# Designing a minibinder against an acyl carrier protein

The surface covered by this binder is a largely hydrophobic patch, edged with polar side chains and formed by helices and adjoining loops. It belongs to an acyl carrier protein from Actinomycetota, one of a family that carries growing acyl chains between enzymes. The binder is a 70-residue helical miniprotein.

Target sequence: MTPPTIDDIRRRIAAILDIPEERAASEVELGDLVADSFRLVEMAIQIQDDYDVMFGQQDVAQLRTVGDLAELVHSRLSP

Starting binder: SSEEEVERLAEAFAFVLRALGGYPEEEVERKVKRFRELADKGDKFKAYLYMVVEIQEIERRLEEERRRRQ

The two are predicted to dock like this:
């Protein structure tokens, strides 16, 4: 069984938000994905649950893009 | 309406930090100021996520405290 890749996580982000994958390219700013900031927060919470990861305050401070979030999650995956 | 939403959340955040978090007032003011600063920069996603993550940490700490006392 293979751990999810960074790209798997990126695709999951798009799926949760119900947007095409090409709108969630790694360089896209998270704040530009959808207009409703609450949808973005709900997505982040769902991602924590999906991958069994927890974010801290320093993690939030460094998040800007889709790629940042996917890499953060990937780095925290359980074995 | 957007500014009113942010202020309502800031007040709720302050309440949770005091009542459940047990933070001294100076820390409450500092964390709420950080929330407002993020929201003022137009980064409502980061502001709201910052608040959620702080509350999650408080909840985790309270759950651990409860387990230890049982």
């Amino acid at each position: 069984m293979t751990p999810p890749t960074i790209d798997d996580i990126r695709r999951r982000i798009a799926a949760i938000l119900d947007i095409p994958e090409e709108r969630a390219a790694s360089e896209v700013e998270l704040g530009d994905l959808v207009a409703d900031s609450f949808r973005l927060v709900e997505m982040a919470i769902q991602i924590q649950d999906d991958y069994d990861v927890m974010f801290g305050q320093q993690d939030v401070a460094q998040l800007r893009t889709v790629g940042d979030l996917a890499e953060l999650v990937h780095s925290r995956l359980s074995p | 309406s957007s500014e009113e939403e942010v202020e309502r959340l800031a007040e709720a955040f302050a309440f949770v930090l005091r009542a459940l978090g047990g933070y001294p007032e100076e820390e409450v003011e500092r964390k709420v100021k950080r929330f407002r600063e993020l929201a003022d920069k137009g980064d409502k996603f980061k502001a709201y996520l910052y608040m959620v993550v702080e509350i999650q940490e408080i909840e985790r700490r309270l759950e651990e405290e409860r387990r230890r006392r049982q």

All structures here are computed, and whether a mutation helps or hurts binding is a prediction that no experiment has checked.

The starting binder meets the target mainly through its third helix. Binder F45, Y48, L49, V52 and V53 lie across a patch that includes target L30, F38, L40, V41, A44, I45, F55 and V60, while binder K46, E54 and Q56 make hydrogen bonds around it. Each mutant is built on the best design so far, called the incumbent, and is compared with it.

## 1. E54R

The E54R mutant ranks far worse than the starting design. Binder E54, on the third helix, lies against target Q57 and hydrogen-bonds to it. With arginine there, the binder has no reliably predicted placement, so there are no new contacts to inspect. Reversing the charge and lengthening the side chain may upset this polar edge or the binder's own structure. The starting design remains the incumbent.

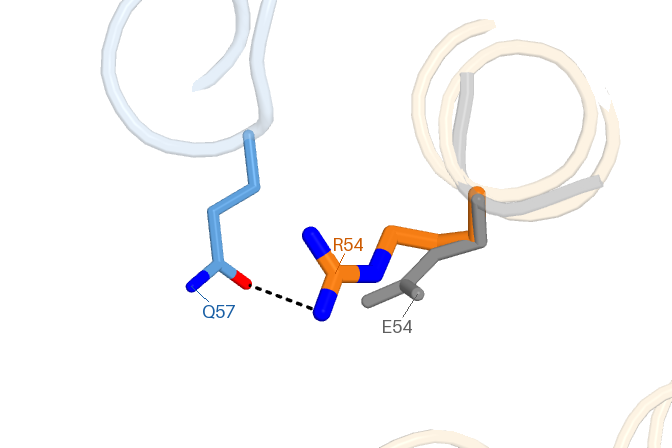
E54R beside target Q57, with the old side chain in gray, the new one in orange and target residues in blue. Throughout, dashed lines are the polar contacts of just the one model drawn; the discussion ignores those that don't recur across predictions.

## 2. Y48L

With Y48L, the design ranks far better. Binder Y48 rests on target S37 and F38; leucine keeps these contacts and also reaches target V41. A compact, branched hydrocarbon probably settles into this spot more easily than a long ring with a hydroxyl at its tip. Nearby, binder K44 now meets target S37, while binder E54 loses touch with target Q57, so a design can do well without that hydrogen bond. Y48L is carried forward.

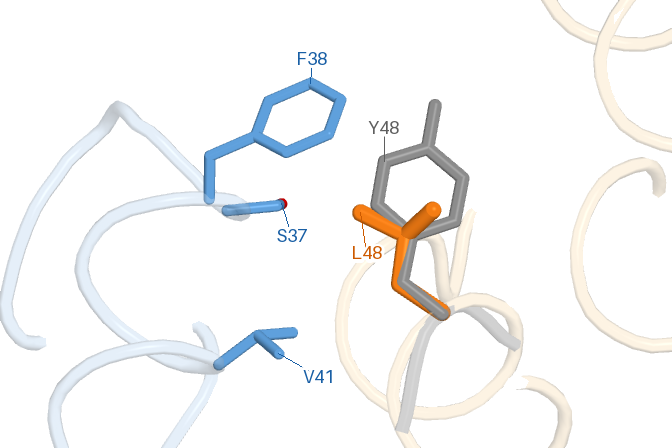
Y48L with target S37, F38 and V41.

## 3. F45L

F45L ranks far worse than the new incumbent. Binder F45, near the start of the third helix, sits against a hydrophobic cluster of target L30, L40 and V41. Leucine is also hydrophobic, yet the model no longer settles on a dependable complex. The broad phenyl ring may fill a space that the smaller side chain cannot. Phenylalanine stays.

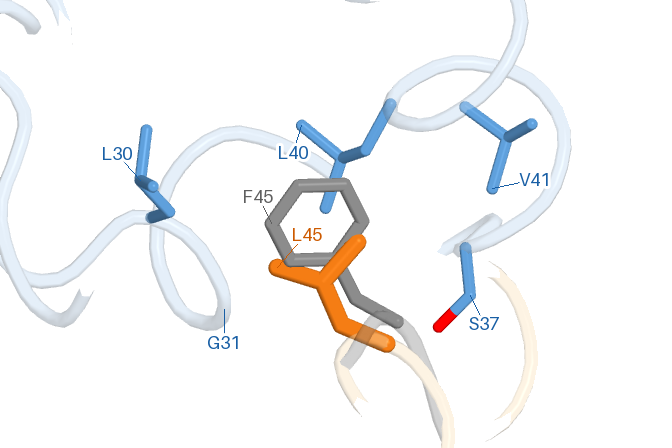
F45L among target L30, G31, S37, L40 and V41.

## 4. I58A

The I58A mutant ranks worse and is set aside. Binder position 58 lies on the third helix, but neither isoleucine nor alanine makes a lasting contact with the target, so the interface does not explain the result. One possibility is that isoleucine helps hold the binder's helices together and alanine leaves a gap.

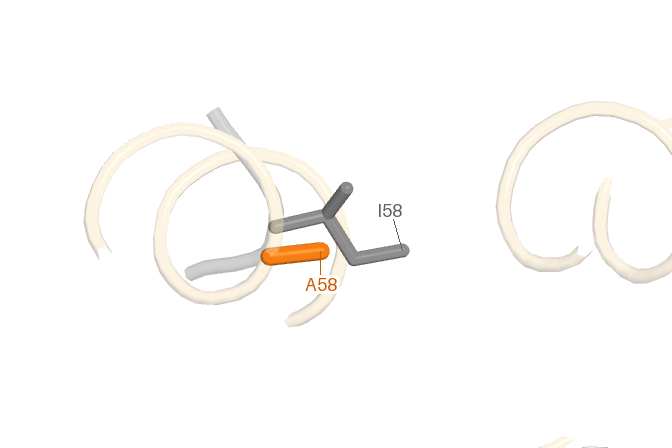
I58A, with no target residue near enough to be drawn.

## 5. Q56E

Q56E leaves the design ranking far worse. Binder Q56, further along the third helix, hydrogen-bonds to target Q48 and lies against target M54. Glutamate retains a hydrogen bond to Q48 but loses the M54 contact. The two side chains have nearly the same shape, which points to chemistry: a neutral amide that can donate and accept hydrogen bonds becomes a charged group that only accepts them and is costly to shield from water. The incumbent keeps Q56.

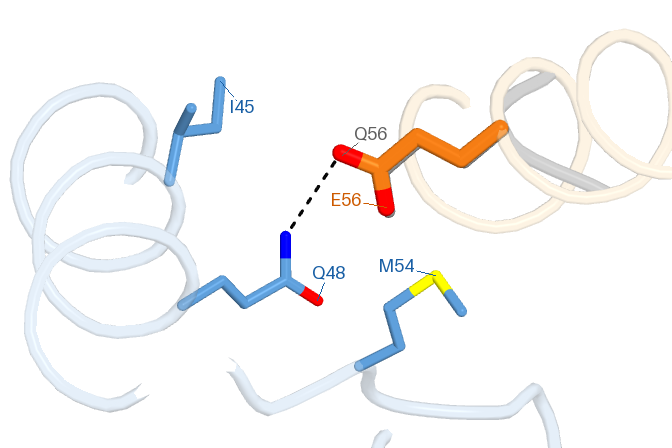
Q56E near target I45, Q48 and M54.

## 6. F45M

Methionine at binder position 45, the mutation F45M, ranks far worse. The phenylalanine's contacts with target L30, L40 and V41 give way to a complex too uncertain to interpret. Methionine is long and flexible, leucine short and branched, and neither stands in for the ring. This suggests that the site needs a large, flat, rigid side chain, and F45 is retained.

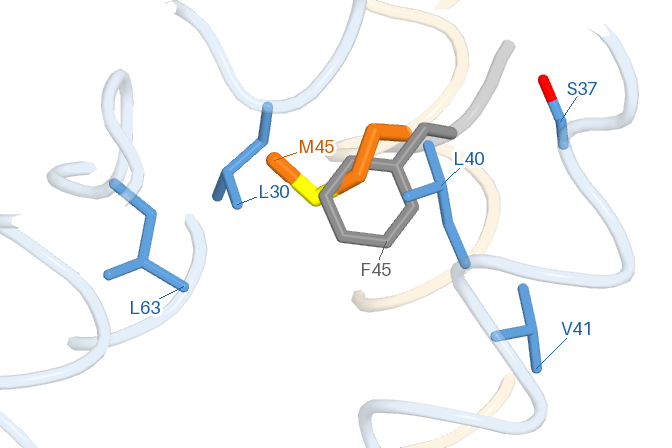
F45M with target L30, S37, L40, V41 and L63.

## 7. K44L

The K44L mutant ranks better. Binder position 44, at the beginning of the third helix, touches target S37 whether it holds lysine or leucine. The only contact change is that binder Q56 leaves target M54, which hardly accounts for a gain. Leucine plausibly offers S37 a firmer, uncharged surface than a mobile lysine does. The incumbent now carries K44L/Y48L.

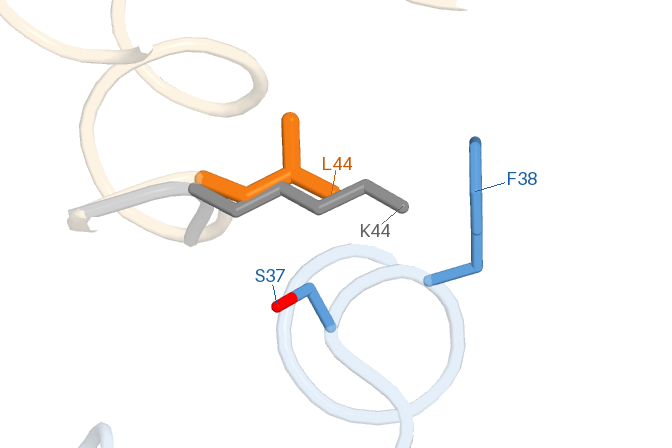
K44L beside target S37 and F38.

## 8. K46E

K46E ranks far worse. Binder K46, on the third helix, lies against target V60 and A61 and hydrogen-bonds to the backbone of target A61 and L63. Carbonyl oxygens near the end of a helix are often free to accept hydrogen bonds, making them natural partners for lysine's positive amino group. Glutamate cannot donate to them and would probably be repelled. The mutant yields no trustworthy arrangement of the two proteins, and K46 stays.

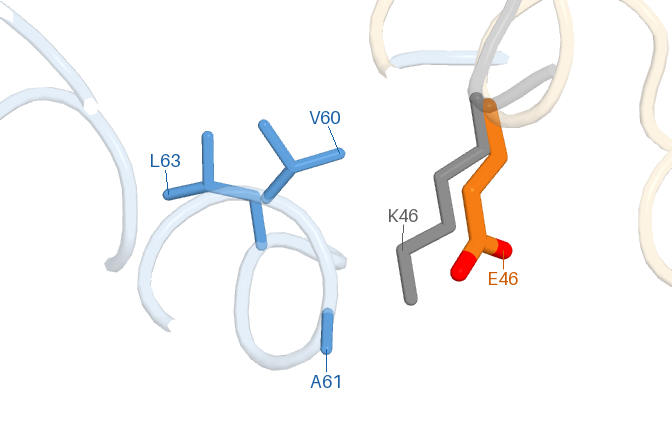
K46E with target V60, A61 and L63.

## 9. L48V

Shortening binder position 48 through L48V gives a mutant that ranks worse. Leucine spans target S37, F38 and V41, whereas valine touches target L40 and V41 and gives up S37 and F38.

The neighbors shift too. Binder E5, L44 and F45 pick up target S37, L40 and L33 respectively, but F45 loses target V41, and binder K46 and V53 no longer rest on target V60. The helix seems to reseat itself less favorably around the shorter side chain, which is also a poorer helix former. Leucine is kept.

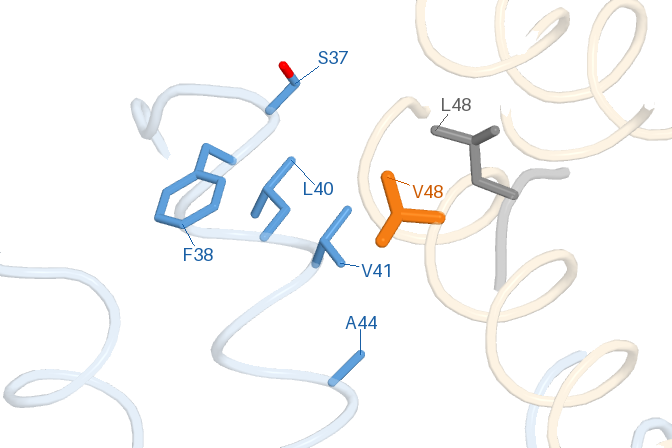
L48V among target S37, F38, L40, V41 and A44.

## 10. L44R

With L44R, the design ranks worse. Binder L44 sits against target S37, which arginine only grazes. Binder R34, on the second helix, gains a hydrogen bond to target Q57, but the mutant falls behind even so. Both lysine and arginine have now trailed leucine at binder position 44, suggesting that a compact nonpolar group suits this edge better than a long, positive one. The incumbent is unchanged.

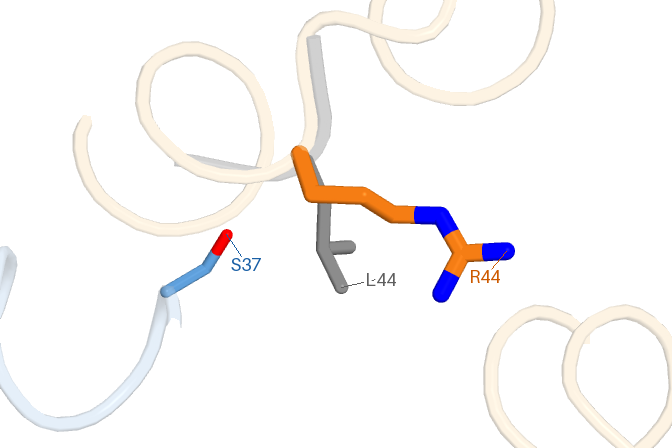
L44R beside target S37.

## 11. Q56R

The Q56R mutant ranks far worse. In the incumbent, binder Q56 hydrogen-bonds to target Q48; with arginine, no credible bound position emerges. Arginine is a good donor, and the acidic target D49 is nearby, but these features are not enough. Since glutamate also fares badly, the site seems to favor a neutral amide of modest length over either charge. Glutamine remains.

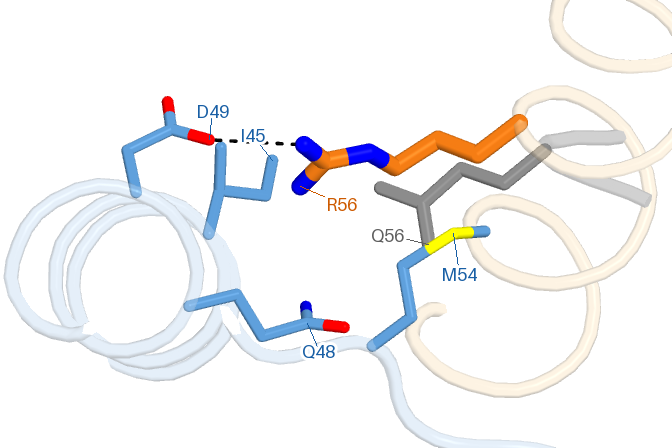
Q56R near target I45, Q48, D49 and M54.

## 12. Y50H

Y50H ranks better. Binder Y50, in the middle of the third helix, simply leans on target Q57. Histidine hydrogen-bonds to Q57, with a backbone hydrogen bond also joining the pair, and it rests against target V60 and A61.

Around it, binder R34 bonds to target Q57, binder K46 adds the backbone of target V60 to its partners, and binder L49 contacts target A44. The smaller ring, with nitrogens able to donate or accept, probably lets this side of the binder sit more snugly. The incumbent becomes K44L/Y48L/Y50H.

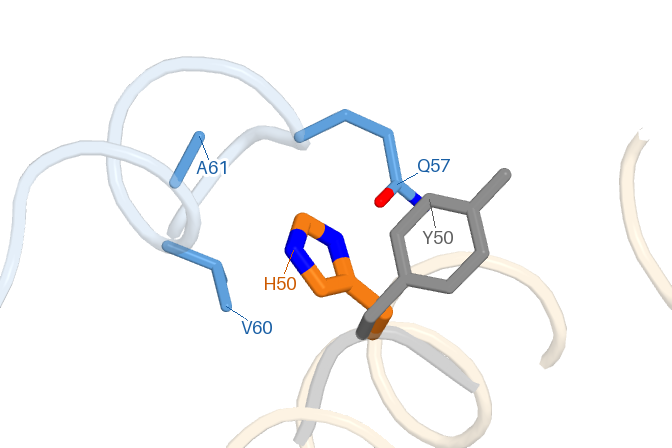
Y50H with target Q57, V60 and A61.

## 13. K33R

The K33R mutant ranks about the same as the incumbent. Binder position 33 is on the second helix, and neither side chain has a persistent contact with the target. Exchanging one long, positive residue for another away from the interface would be expected to matter little. The mutation is not carried forward.

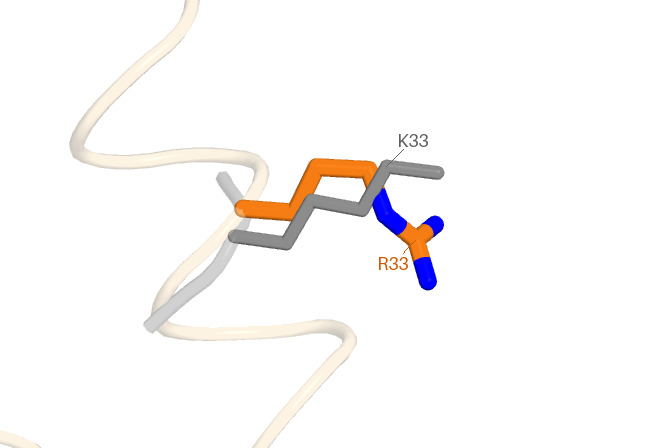
K33R, with no target residue close enough to appear.

## 14. K46F

With K46F, the binder ranks far worse. Binder K46 now hydrogen-bonds to the backbone of target V60, A61 and L63 and lies against V60. Phenylalanine touches only target L63 and has no donor to offer. Binder V53 gains contact with target Q57, but binder R34 loses its bond to Q57 and binder L49 parts from target A44.

Glutamate and phenylalanine differ greatly, yet both lack the positive amino group, which supports the idea that its backbone bonds are what matter here. K46 is retained.

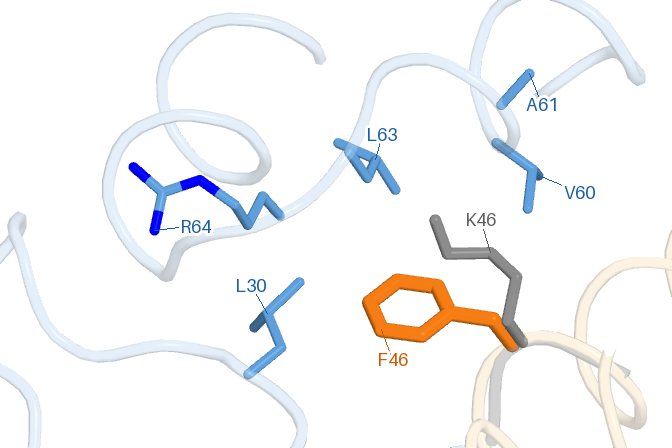
K46F among target L30, V60, A61, L63 and R64.

## 15. R8A

R8A ranks level with the incumbent, or nearly so. Binder position 8, on the first helix, has no regular partner on the target as either arginine or alanine. Elsewhere, binder V52 gains target V41 and binder Q56 loses target M54, with no clear net effect. The long, charged side chain appears dispensable, but removing it brings no advantage, so R8 stays.

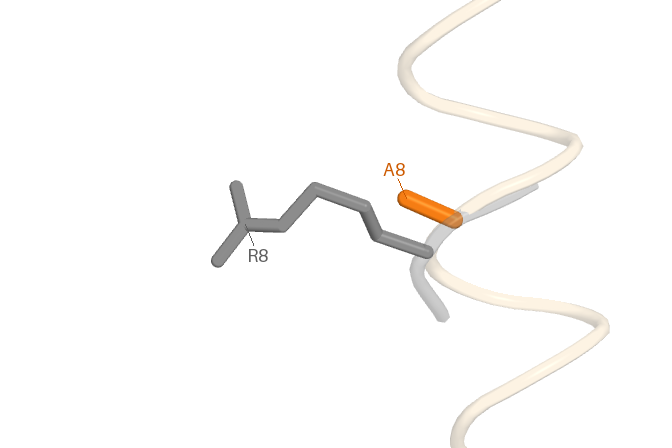
R8A, with no target residue within drawing range.

## 16. L48Y

Restoring the original tyrosine with L48Y produces a mutant that ranks far worse. Binder Y48 again touches target S37 and F38 but misses target V41, which leucine reaches. Binder L44 also loses target S37, and binder K46 loses its bond to the backbone of target V60, as though the ring were propping the helix away. Leucine's advantage therefore holds with L44 and H50 present in the binder, and L48 is kept.

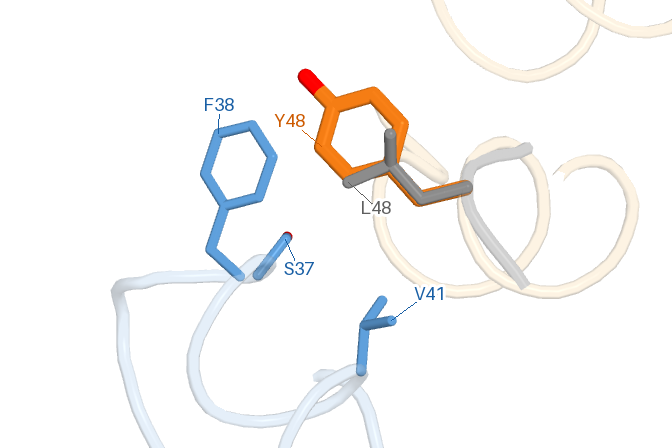
L48Y with target S37, F38 and V41.

## 17. R60L

The R60L mutant ranks about the same. Binder R60, late in the third helix, only brushes target M54, while leucine makes a fuller contact with it. Binder E5 and V53 also gain target F38 and Q57 respectively, and binder R34 loses its hydrogen bond to Q57. These changes may cancel, or each may count for little. Added hydrophobic contact at the rim does not guarantee a better design, and the incumbent stands.

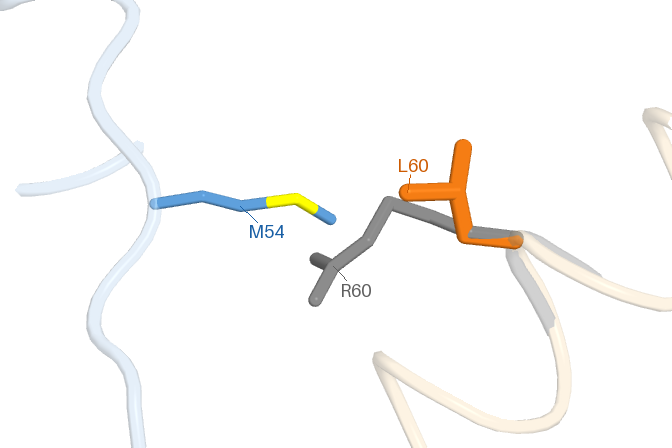
R60L beside target M54.

## 18. F45L

F45L, now made on the K44L/Y48L/Y50H incumbent, ranks far worse. This time there is a modelled complex to examine. Binder L45 keeps target L30 and L40 but falls short of target V41, which phenylalanine covers.

Binder L49 moves onto V41 and leaves target A44, binder V53 trades target V60 for Q57, and binder R34 loses its bond to Q57. The smaller residue apparently underfills the site and disturbs the fit along the helix. Phenylalanine stays in place.

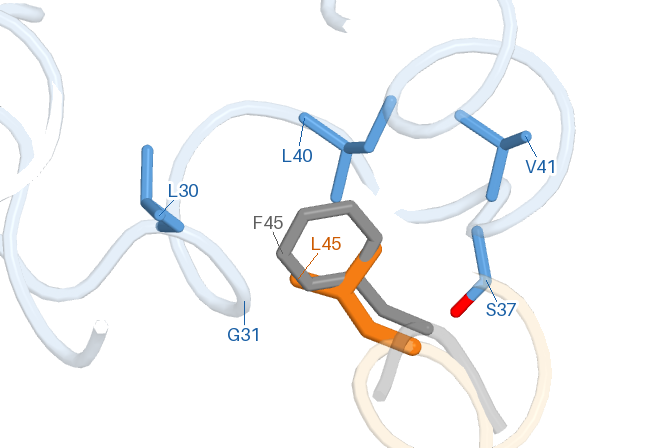
F45L on the later incumbent, with target L30, G31, S37, L40 and V41.

## 19. L9Y

The L9Y mutant ranks worse. Binder L9, on the first helix, touches target F38, and so does tyrosine. However, binder L48 loses target S37, binder Q56 loses target M54, and the hydrogen bond from binder R34 to target Q57 disappears. Pairing two aromatic rings can be favorable, but here the extra bulk may nudge the binder out of position. L9 is retained.

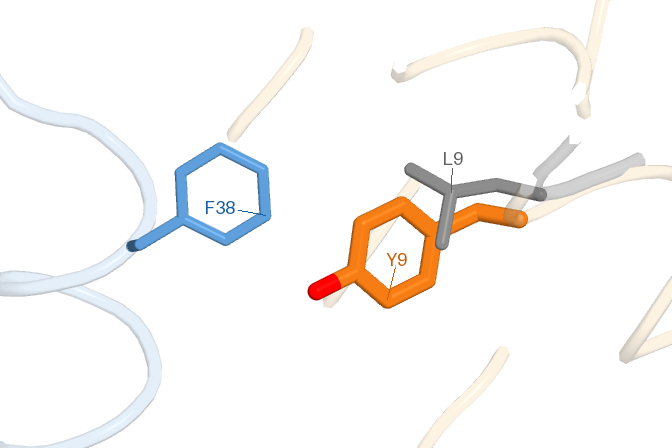
L9Y beside target F38.

## What this target wants from a binder

The best design overall is K44L/Y48L/Y50H. It ranks far better than the starting design, and its interface is predicted with confidence.

Final binder: SSEEEVERLAEAFAFVLRALGGYPEEEVERKVKRFRELADKGDLFKALLHMVVEIQEIERRLEEERRRRQ

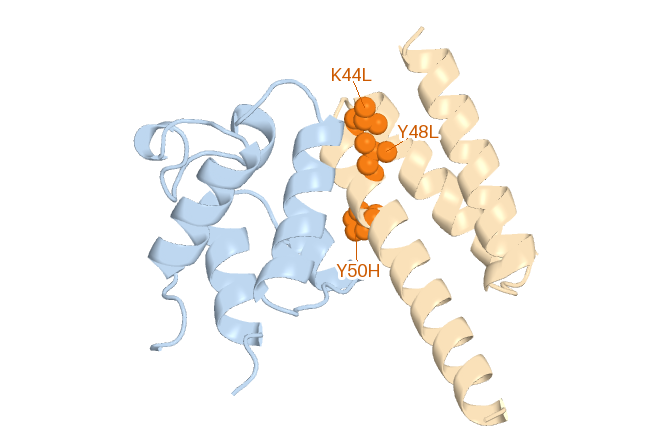
The whole final complex, with the target in pale blue, the binder in pale orange and the side chains that differ from the start as orange spheres.

The predictions favor a helix whose hydrophobic side chains are closely matched in size to the patch beneath them. Binder position 45 calls for phenylalanine against target L30, L40 and V41. Binder position 48 does best with leucine, spanning target S37, F38 and V41. Leucine is also preferred at binder position 44, beside target S37, and at binder position 9, against target F38. Binder L49, V52 and V53 cover target A44, I45, F55, G56 and V60, although no alternatives to them were tested.

Around this core, the predictions favor specific polar partners: lysine at binder position 46 for the backbone of target V60, A61 and L63, histidine at binder position 50 for target Q57, and glutamine at binder position 56 for target Q48. Glutamate is preferred to arginine at binder position 54, also beside target Q57.

The changes that the predictions discourage in the binder are aliphatic replacements for F45, tyrosine at positions 9, 48 or 50, valine at 48, long positive side chains at 44, loss of the amino group at 46 and either charge at 56. Binder I58 is best left intact even though it has no steady contact with the target, whereas positions 8, 33 and 60 tolerate the substitutions tried without a clear change in predicted binding.